# Antibody replacements against a CRS1 / YhbY domain

The target is a CRS1 / YhbY domain superfamily protein from Verrucomicrobiota.

Target sequence: MNLLSSKEKAELRGAAQRLKPAIHIGKNGLGEPVVLEIRKAFERDELIKIDFKAERPEIESMSLEIERKTQSQCVGGVGKKRSFHRKMPEPLAEG

Starting antibody Fv, numbered sequentially along its heavy (H:) and light (L:) chains: VH: QITLKESGPTLVKPTQTLTLTCTVSGFTHPSPKDHWIRQPPGKALEWLGVIRFLGTARYNAAFMSRLTITKDNSKNQVVLTMNNMDPVDTATYYCARLVSPSRDDDYWGQGTLVTVSS VL: DIQMTQSPSSLSASVGDRVTITCKASQDIGNYLAWYQQKPGKAPKLLIYDASKRYTGVPDRFSGSGYGTDFTFTISSLQPEDIATYFCQQDDALPLTFGQGTKLEIK

Co-folded model of the target and the binder:
Amino acid sequence: MNLLSSKEKAELRGAAQRLKPAIHIGKNGLGEPVVLEIRKAFERDELIKIDFKAERPEIESMSLEIERKTQSQCVGGVGKKRSFHRKMPEPLAEG
Amino acid sequence: QITLKESGPTLVKPTQTLTLTCTVSGFTHPSPKDHWIRQPPGKALEWLGVIRFLGTARYNAAFMSRLTITKDNSKNQVVLTMNNMDPVDTATYYCARLVSPSRDDDYWGQGTLVTVSS
Amino acid sequence: DIQMTQSPSSLSASVGDRVTITCKASQDIGNYLAWYQQKPGKAPKLLIYDASKRYTGVPDRFSGSGYGTDFTFTISSLQPEDIATYFCQQDDALPLTFGQGTKLEIK
């Protein structure tokens, strides 16, 4: 996975500003069903926004876990929302 | 109200290159992706390709050797370029923004009929 | 590529009738299926997405159901303005693929 440059992250934060949250993470936190839901969202969109019902330290911790478990990069956010980017996989050249 | 509009030539000769521009007007949302889709007269819709916010495109394999999609986010424009046009490419061409996990809206341009003939 | 096969290809019905159109995917697409209405000379309009969710502003006489490979679109009470071609579209994988359409006519 190629790391996003600071310029690319800033551009993606701008693009994310008006997106609706695709996933809402409630008090039960980041369980496997939620991770699966995030992976399914990335199959259709490269940039998604997640809304957290948590305080900032937990949001930061969950954001790192999301990046690891979904092969995505957090590009930032405002308040209790964070946006994540994952480049859509290249088509397989061979079967 | 957001609208999409395809613009470009309506008549193209065989072997020529088609260039169509999709322009978005009204209240503008940054879009993570935009699609090009065509419909030959009396036939089913055919998906041509998609371009994402950072400019990465995916193409239908049937067209990818002669198809290029680019975008300019500052102008809210997406451009379709299709080389070596043939009469079988006669169709109404649409740009579209489709429902997705990050979007709950669906917008299609009105479409533009491109006729390929001598 | 995922093939979408619609049935029937055309249908004639009276105002007030219940209309049912089916769509079959060549592989499991979960609920990633949409139904569109298209009138002559116009762009498609989304009616149903995620197999069963009605798009904003769509009258409740339009509904959808299904999961996996077999999907159904229903108009509970046909209205004169519903004359159009209807088609399904899968959103599970690229390339996006469309059914061939069902032309609906009013008797």
């Amino acid at each position: 996975m190629n790391l996003l440059s600071s310029k690319e992250k800033a551009e993606l934060r701008g693009a994310a500003q008006r997106l609706k949250p695709a996933i809402h993470i409630g008090k039960n936190g980041l369980g496997e069903p939620v991770v699966l839901e995030i992976r399914k969202a990335f199959e259709r969109d490269e940039l998604i926004k997640i809304d957290f019902k948590a305080e900032r330290p937990e949001i930061e911790s969950m954001s790192l876990e999301i990046e690891r478990k979904t092969q995505s990069q957090c590009v930032g956010g405002v308040g209790k929302k964070r946006s994540f980017h994952r480049k859509m996989p290249e088509p397989l050249a061979e079967g | 109200q957001i609208t999409l509009k395809e613009s470009g030539p309506t008549l193209v000769k065989p072997t020529q290159t088609l260039t169509l521009t999709c322009t978005v007007s009204g209240f503008t949302h940054p879009s993570p992706k935009d699609h090009w889709i065509r419909q030959p007269p009396g036939k089913a819709l055919e998906w041509l390709g998609v371009i994402r916010f950072l400019g990465t495109a995916r193409y239908n394999a049937a067209f990818m050797s002669r198809l290029t999609i680019t975008k300019d986010n500052s102008k809210n424009q997406v451009v379709l370029t299709m080389n070596n046009m043939d009469p079988v490419d006669t169709a109404t061409y649409y740009c579209a923004r489709l429902v997705s996990p990050s979007r709950d809206d669906d917008y299609w341009g009105q479409g533009t009929l491109v006729t390929v003939s001598s | 590529d995922i093939q979408m096969t619609q049935s029937p290809s055309s249908l004639s019905a009276s105002v007030g009738d219940r209309v049912t159109i089916t769509c079959k995917a060549s592989q499991d697409i979960g609920n990633y299926l949409a139904w569109y209405q298209q009138k002559p000379g116009k762009a498609p309009k989304l009616l149903i997405y995620d197999a069963s969710k009605r798009y904003t502003g769509v009258p409740d006489r339009f509904s959808g159901s299904g999961y996996g490979t077999d999907f159904t679109f229903t108009i509970s009470s046909l209205q004169p303005e519903d004359i159009a071609t209807y088609f399904c579209q899968q959103d599970d994988a690229l390339p996006l693929t469309f059914g061939q359409g069902t032309k609906l006519e009013i008797k």

All structures here are modeled, so every binding effect is a prediction rather than a measurement.

## Step 1: H:S102N

Problem: What would you expect H:S102N to do to binding strength, if anything?

Solution: Probably weaken it, the prediction says. In CDR-H3, H:S102 rests against target L19 and hydrogen-bonds to target D45 and the L47 backbone. The asparagine variant has no reliable modeled pose, so the cause is unclear. The starting design remains the parent.

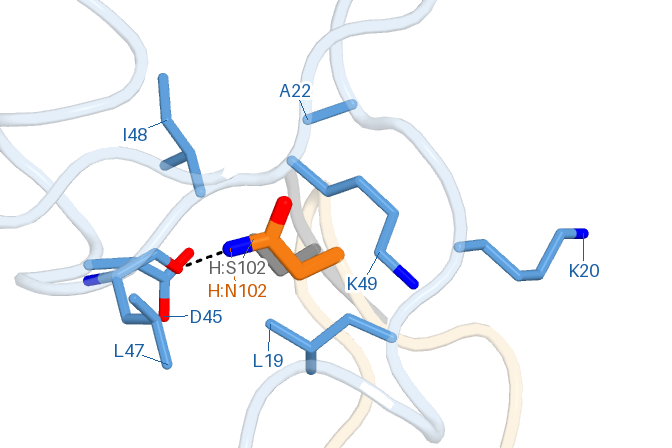
H:S102N, with the old side chain gray, the new one orange, and target residues including L19, D45 and L47 blue. In every panel, a dashed line is a polar contact in that particular model; the text goes by what most predictions agree on, which may be fewer bonds.

## Step 2: H:L54V

Problem: Would H:L54V strengthen the binder's predicted grip?

Solution: No, the predicted grip weakens. H:L54, in CDR-H2, makes a hydrophobic contact with L12 on a target helix. The shorter valine may fail to reach it, though the variant cannot be placed with confidence. The parent keeps leucine.

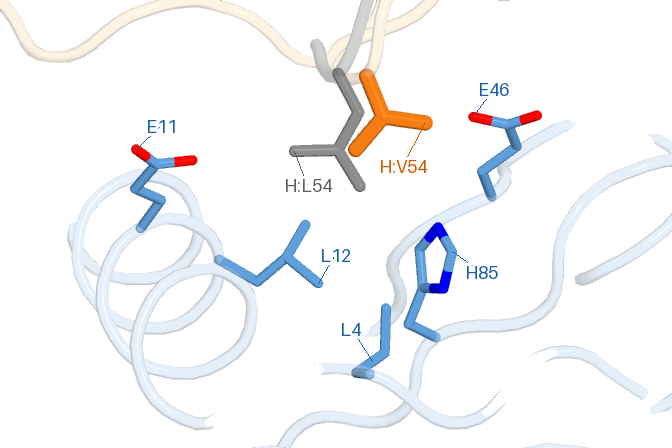
H:L54V beside target L4, E11 and L12.

## Step 3: H:S100N

Problem: After H:S100N, is the antibody expected to bind more or less avidly?

Solution: Less avidly, by prediction. The hydroxyl of H:S100, in CDR-H3, hydrogen-bonds to target D45. A bulkier amide may fit poorly there, but no dependable pose confirms this. Serine stays.

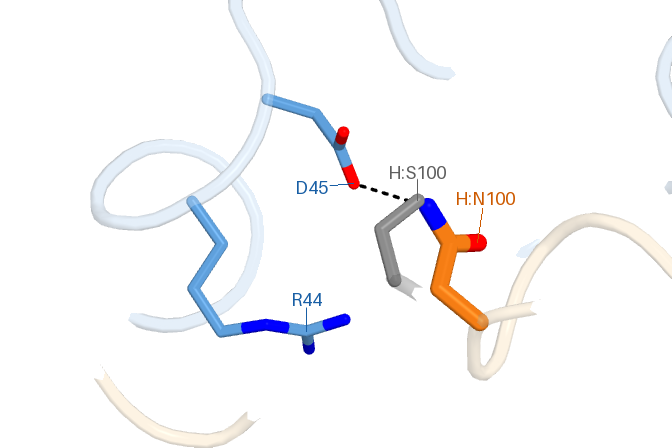
H:S100N near target R44 and D45.

## Step 4: H:R52W

Problem: Does H:R52W leave predicted binding intact?

Solution: Yes, and predicted binding improves greatly. H:R52, in CDR-H2, lies against target E46 and M88 and forms a salt bridge with E46. Tryptophan gives up the bridge but touches the same residues. Meanwhile, H:T56 gains a hydrogen bond to target E46, and H:H29 meets target Q17.

A broad, rigid ring plausibly covers the methionine and the glutamate's carbon stem better than flexible arginine does. This variant becomes the parent.

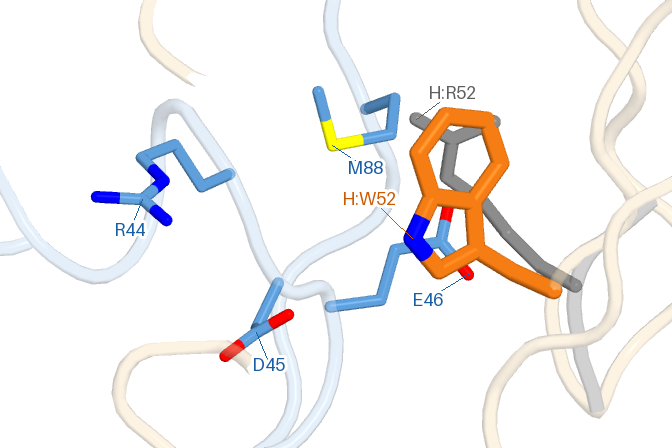
H:R52W with target D45, E46 and M88.

## Step 5: H:H29L

Problem: How would you expect H:H29L to affect binding strength?

Solution: Probably very little; predicted binding is about the same. In CDR-H1, H:H29 touches target G14, Q17 and R18, hydrogen-bonding to Q17 and the G14 backbone. Leucine keeps only packing against Q17, which suggests that those bonds add little over bonds to water. The parent is unchanged.

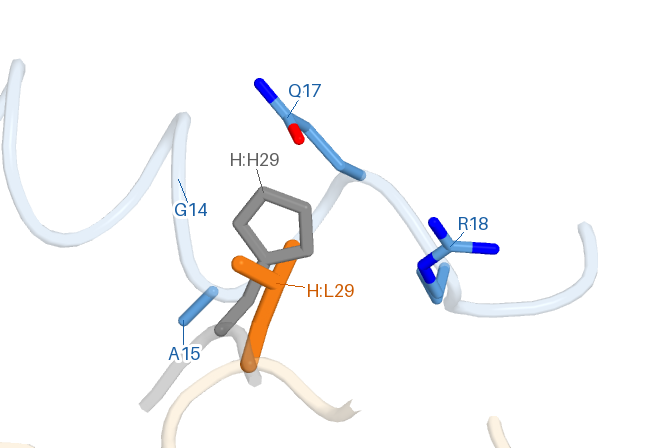
H:H29L beside target G14, Q17 and R18.

## Step 6: H:W52D + H:F53H + H:S100K

Problem: Would H:W52D + H:F53H + H:S100K tighten the modeled grip?

Solution: No, the modeled grip is far weaker. In the parent, H:W52 covers target E46 and M88, H:F53 lies on target E11, L12 and A15, and H:S100 bonds to target D45. The variant yields no trustworthy pose. Aspartate may repel E46, and histidine offers less hydrophobic surface, but no single replacement can be blamed. None is kept.

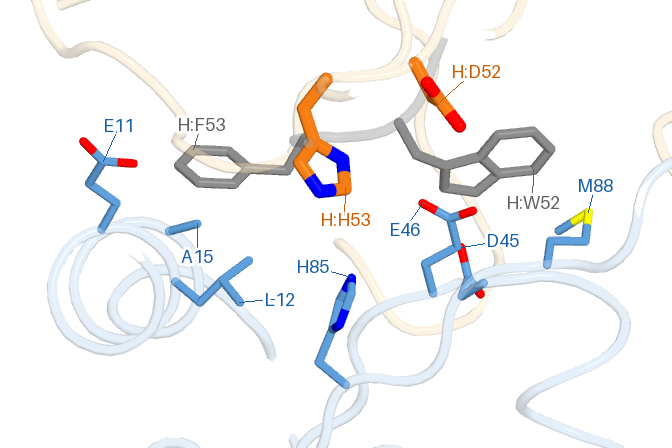
H:W52D + H:F53H near target L12, A15, E46 and M88.

## Step 7: H:R58S + H:S100T + H:P101T

Problem: With H:R58S + H:S100T + H:P101T, is predicted binding more or less avid?

Solution: Less avid, as modeled. In CDR-H2, H:R58 bonds to the target P89 backbone and touches P91, whereas serine finds no lasting contact. H:T100 preserves the hydrogen bond to target D45. H:T101 trades proline's packing on target R44 for contact with A41 and hydrogen bonding to D45.

Elsewhere, H:T56 loses its bond to target E46, and H:S102 loses bonds to target D45 and L47. These losses may outweigh the gains, though the replacements cannot be judged separately. The parent stands.

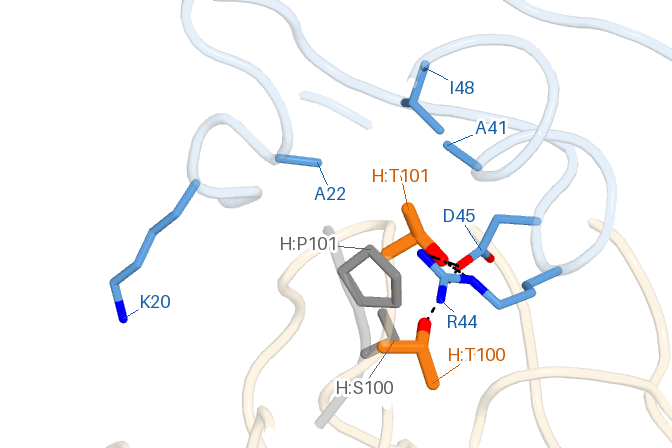
H:S100T + H:P101T with target A41, R44 and D45.

## Step 8: H:S102N

Problem: With H:W52 now present, does H:S102N leave predicted binding intact?

Solution: No, it again impairs predicted binding. Asparagine retains serine's bonds to the target K20 and L47 backbones and reaches A22, but loses L19 packing and hydrogen bonding to D45. H:L54 also slips off target L12. The new contact apparently does not repay these losses, and the parent keeps serine.

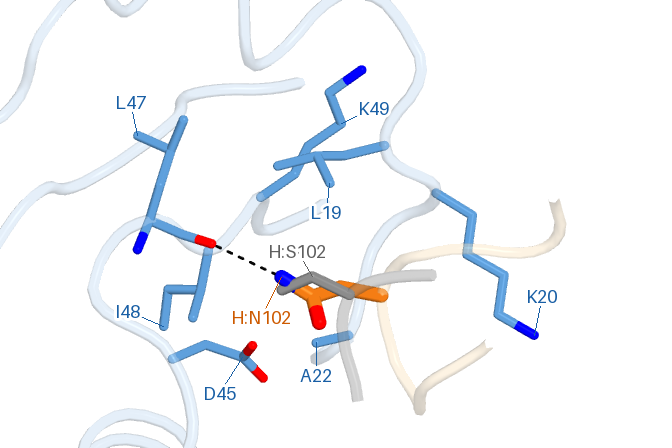
H:S102N among target K20, A22, D45 and L47.

## Step 9: H:S102Q

Problem: What effect on binding, if any, would you expect from H:S102Q?

Solution: It is predicted to strengthen binding. Glutamine keeps serine's contacts with target L19, K20 and L47, adds packing against A22 and I48, and bonds to the K49 backbone. H:D104 gains a salt bridge with target K20. In exchange, H:Q102 and H:S100 lack the earlier bonds to target D45, and H:P101 and L:D91 lose contacts with target R44.

One methylene longer than asparagine, glutamine seems able to carry its amide farther along the target strand while still packing on L19. This variant becomes the parent.

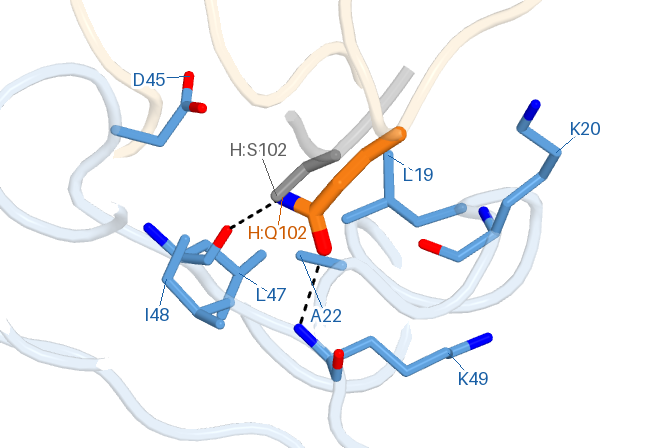
H:S102Q among target L19, A22, L47, I48 and K49.

## Step 10: H:T56R

Problem: Would H:T56R give a stronger predicted hold on the target?

Solution: No, the predicted hold is much weaker. H:T56, in CDR-H2, hydrogen-bonds to target E46 and touches M88. Arginine forms a salt bridge with E46 but also brings its positive charge close to target K87, while H:R58 loses its bonds to the target M88 and P89 backbones. Repulsion and crowding likely outweigh the bridge. Threonine stays.

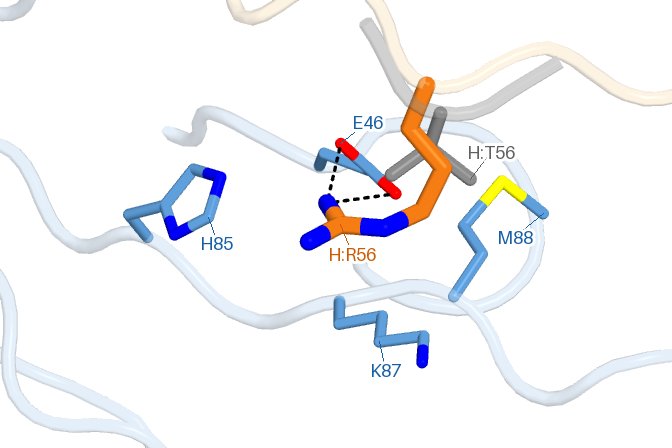
H:T56R beside target E46, K87 and M88.

## Step 11: H:H29E

Problem: After H:H29E, does the modeled antibody bind more or less avidly?

Solution: Apparently neither; predicted binding looks unchanged. In this parent, H:H29 touches and hydrogen-bonds to target R18. Glutamate keeps the packing and forms a salt bridge, whose benefit may be offset by the cost of shedding water. As with leucine, the position appears tolerant. The parent retains histidine.

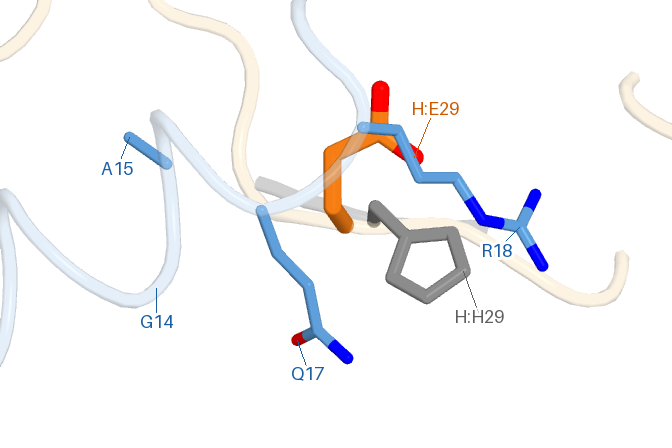
H:H29E near target Q17 and R18.

## Step 12: H:R58N

Problem: Does H:R58N preserve computed binding?

Solution: No, computed binding suffers. H:R58 bonds to the target M88 and P89 backbones and leans on P91. Asparagine holds only P89, perhaps for lack of reach. H:T56 also loses its bond to target E46, and new packing of H:T56 on target K87 and H:M64 on target P91 apparently fails to compensate. The replacement is dropped.

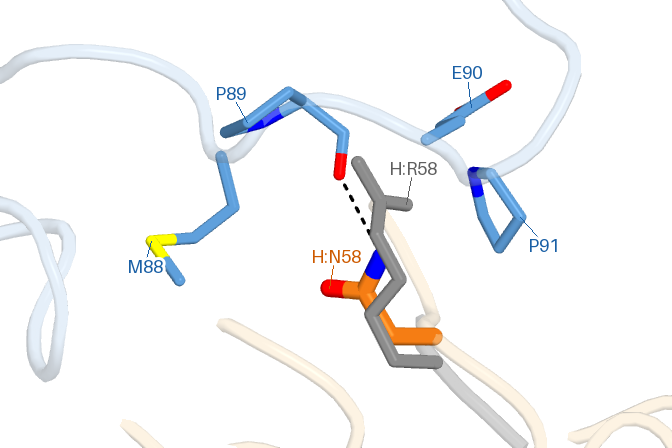
H:R58N alongside target M88, P89 and P91.

## Step 13: H:W52N + H:L54Y + H:D104Q

Problem: What would you expect H:W52N + H:L54Y + H:D104Q to do to binding?

Solution: The prediction is a large weakening. H:N52 exchanges tryptophan's packing across target D45, E46 and M88 for a hydrogen bond to E46. H:Y54 still touches target L12, and H:Q104 touches target K20 without the salt bridge.

CDR-H1 gains contacts with target A15 and R18, while CDR-H2 loses others with target E11, E46 and P89. Removing the tryptophan is a plausible cause, given step 4, but is not isolated here. The parent stands.

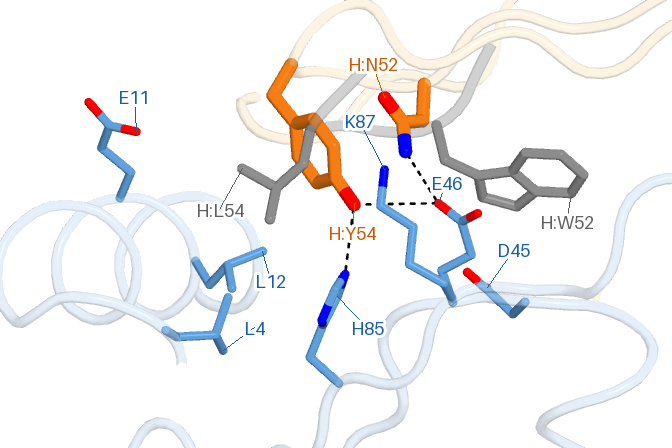
H:W52N + H:L54Y with target L12, D45 and E46.

## Step 14: H:R58H

Problem: Would H:R58H strengthen the predicted grip?

Solution: No, it is predicted to loosen it. Histidine keeps arginine's bond to the target P89 backbone and its packing on P91, but misses the M88 backbone. H:Y59 and H:M64 pick up contacts with target P91 and L92, respectively. As with asparagine, shorter reach or lost charge may matter in this parent, which keeps arginine.

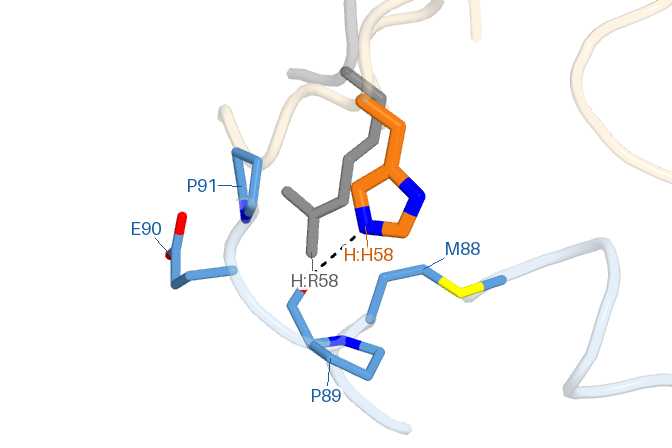
H:R58H alongside target M88, P89 and P91.

## Step 15: H:F53V + H:R58T + L:D91Y

Problem: After H:F53V + H:R58T + L:D91Y, is binding expected to be more or less avid?

Solution: More avid, by prediction. H:V53 touches target E11, L12 and A15, as phenylalanine does. H:L54 gains packing on target E8 and E11, and framework H:N73 bonds to E11, so the smaller valine may let the binder settle against this helix.

H:T58 gives up arginine's backbone bonds and P91 contact on the target and only grazes M88. In CDR-L3, L:Y91 merely brushes target R44, like the aspartate before it. Those contacts do not explain a gain, and no replacement can be credited alone. All three are carried forward.

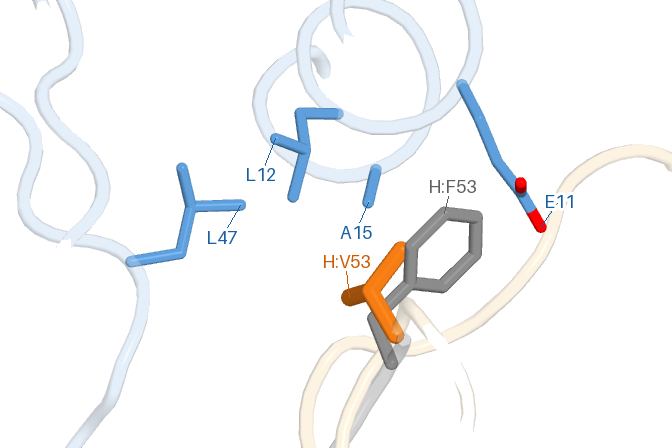
H:F53V against target E11, L12 and A15.

## The resulting design

The best design carries H:R52W + H:F53V + H:R58T + H:S102Q + L:D91Y. It is predicted to bind far better than the start, with a confidently modeled interface.

Final sequence: VH: QITLKESGPTLVKPTQTLTLTCTVSGFTHPSPKDHWIRQPPGKALEWLGVIWVLGTATYNAAFMSRLTITKDNSKNQVVLTMNNMDPVDTATYYCARLVSPQRDDDYWGQGTLVTVSS VL: DIQMTQSPSSLSASVGDRVTITCKASQDIGNYLAWYQQKPGKAPKLLIYDASKRYTGVPDRFSGSGYGTDFTFTISSLQPEDIATYFCQQYDALPLTFGQGTKLEIK

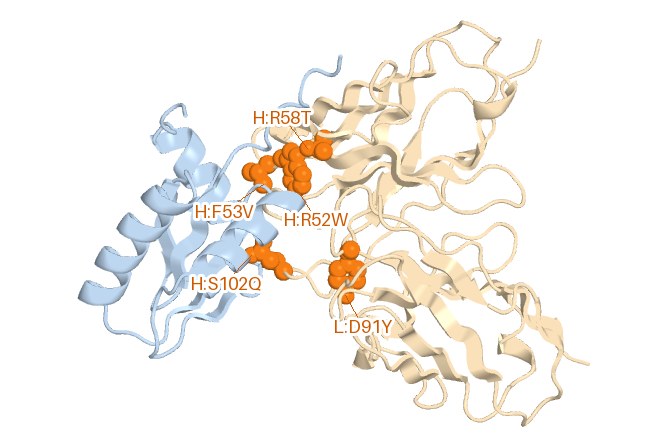
The whole final complex, with the target pale blue, the binder pale orange, and side chains that differ from the start as orange spheres.

## What this target wants from a binder

The predictions most clearly favor a broad aromatic side chain at H:52, covering target D45, E46 and M88, and glutamine at H:102, reaching the backbone of target L47 and K49.

Around these, they favor hydrophobic residues at H:53 and H:54 against the helix bearing target L12, with leucine preferred to valine at H:54. Small hydroxyl residues suit H:56, beside target E46, and H:100. In the final model, H:K33 pairs with target D45, L:D50 with target K20, and L:D92 with target K40 and R44, although no step tests these binder residues.

H:29 tolerates both leucine and glutamate. H:58 is less settled: arginine outperforms asparagine and histidine, yet threonine is accommodated alongside other replacements.

The predictions argue against asparagine at H:100 or H:102, arginine at H:56 next to target K87 and, on evidence from combined replacements only, small polar or acidic residues at H:52.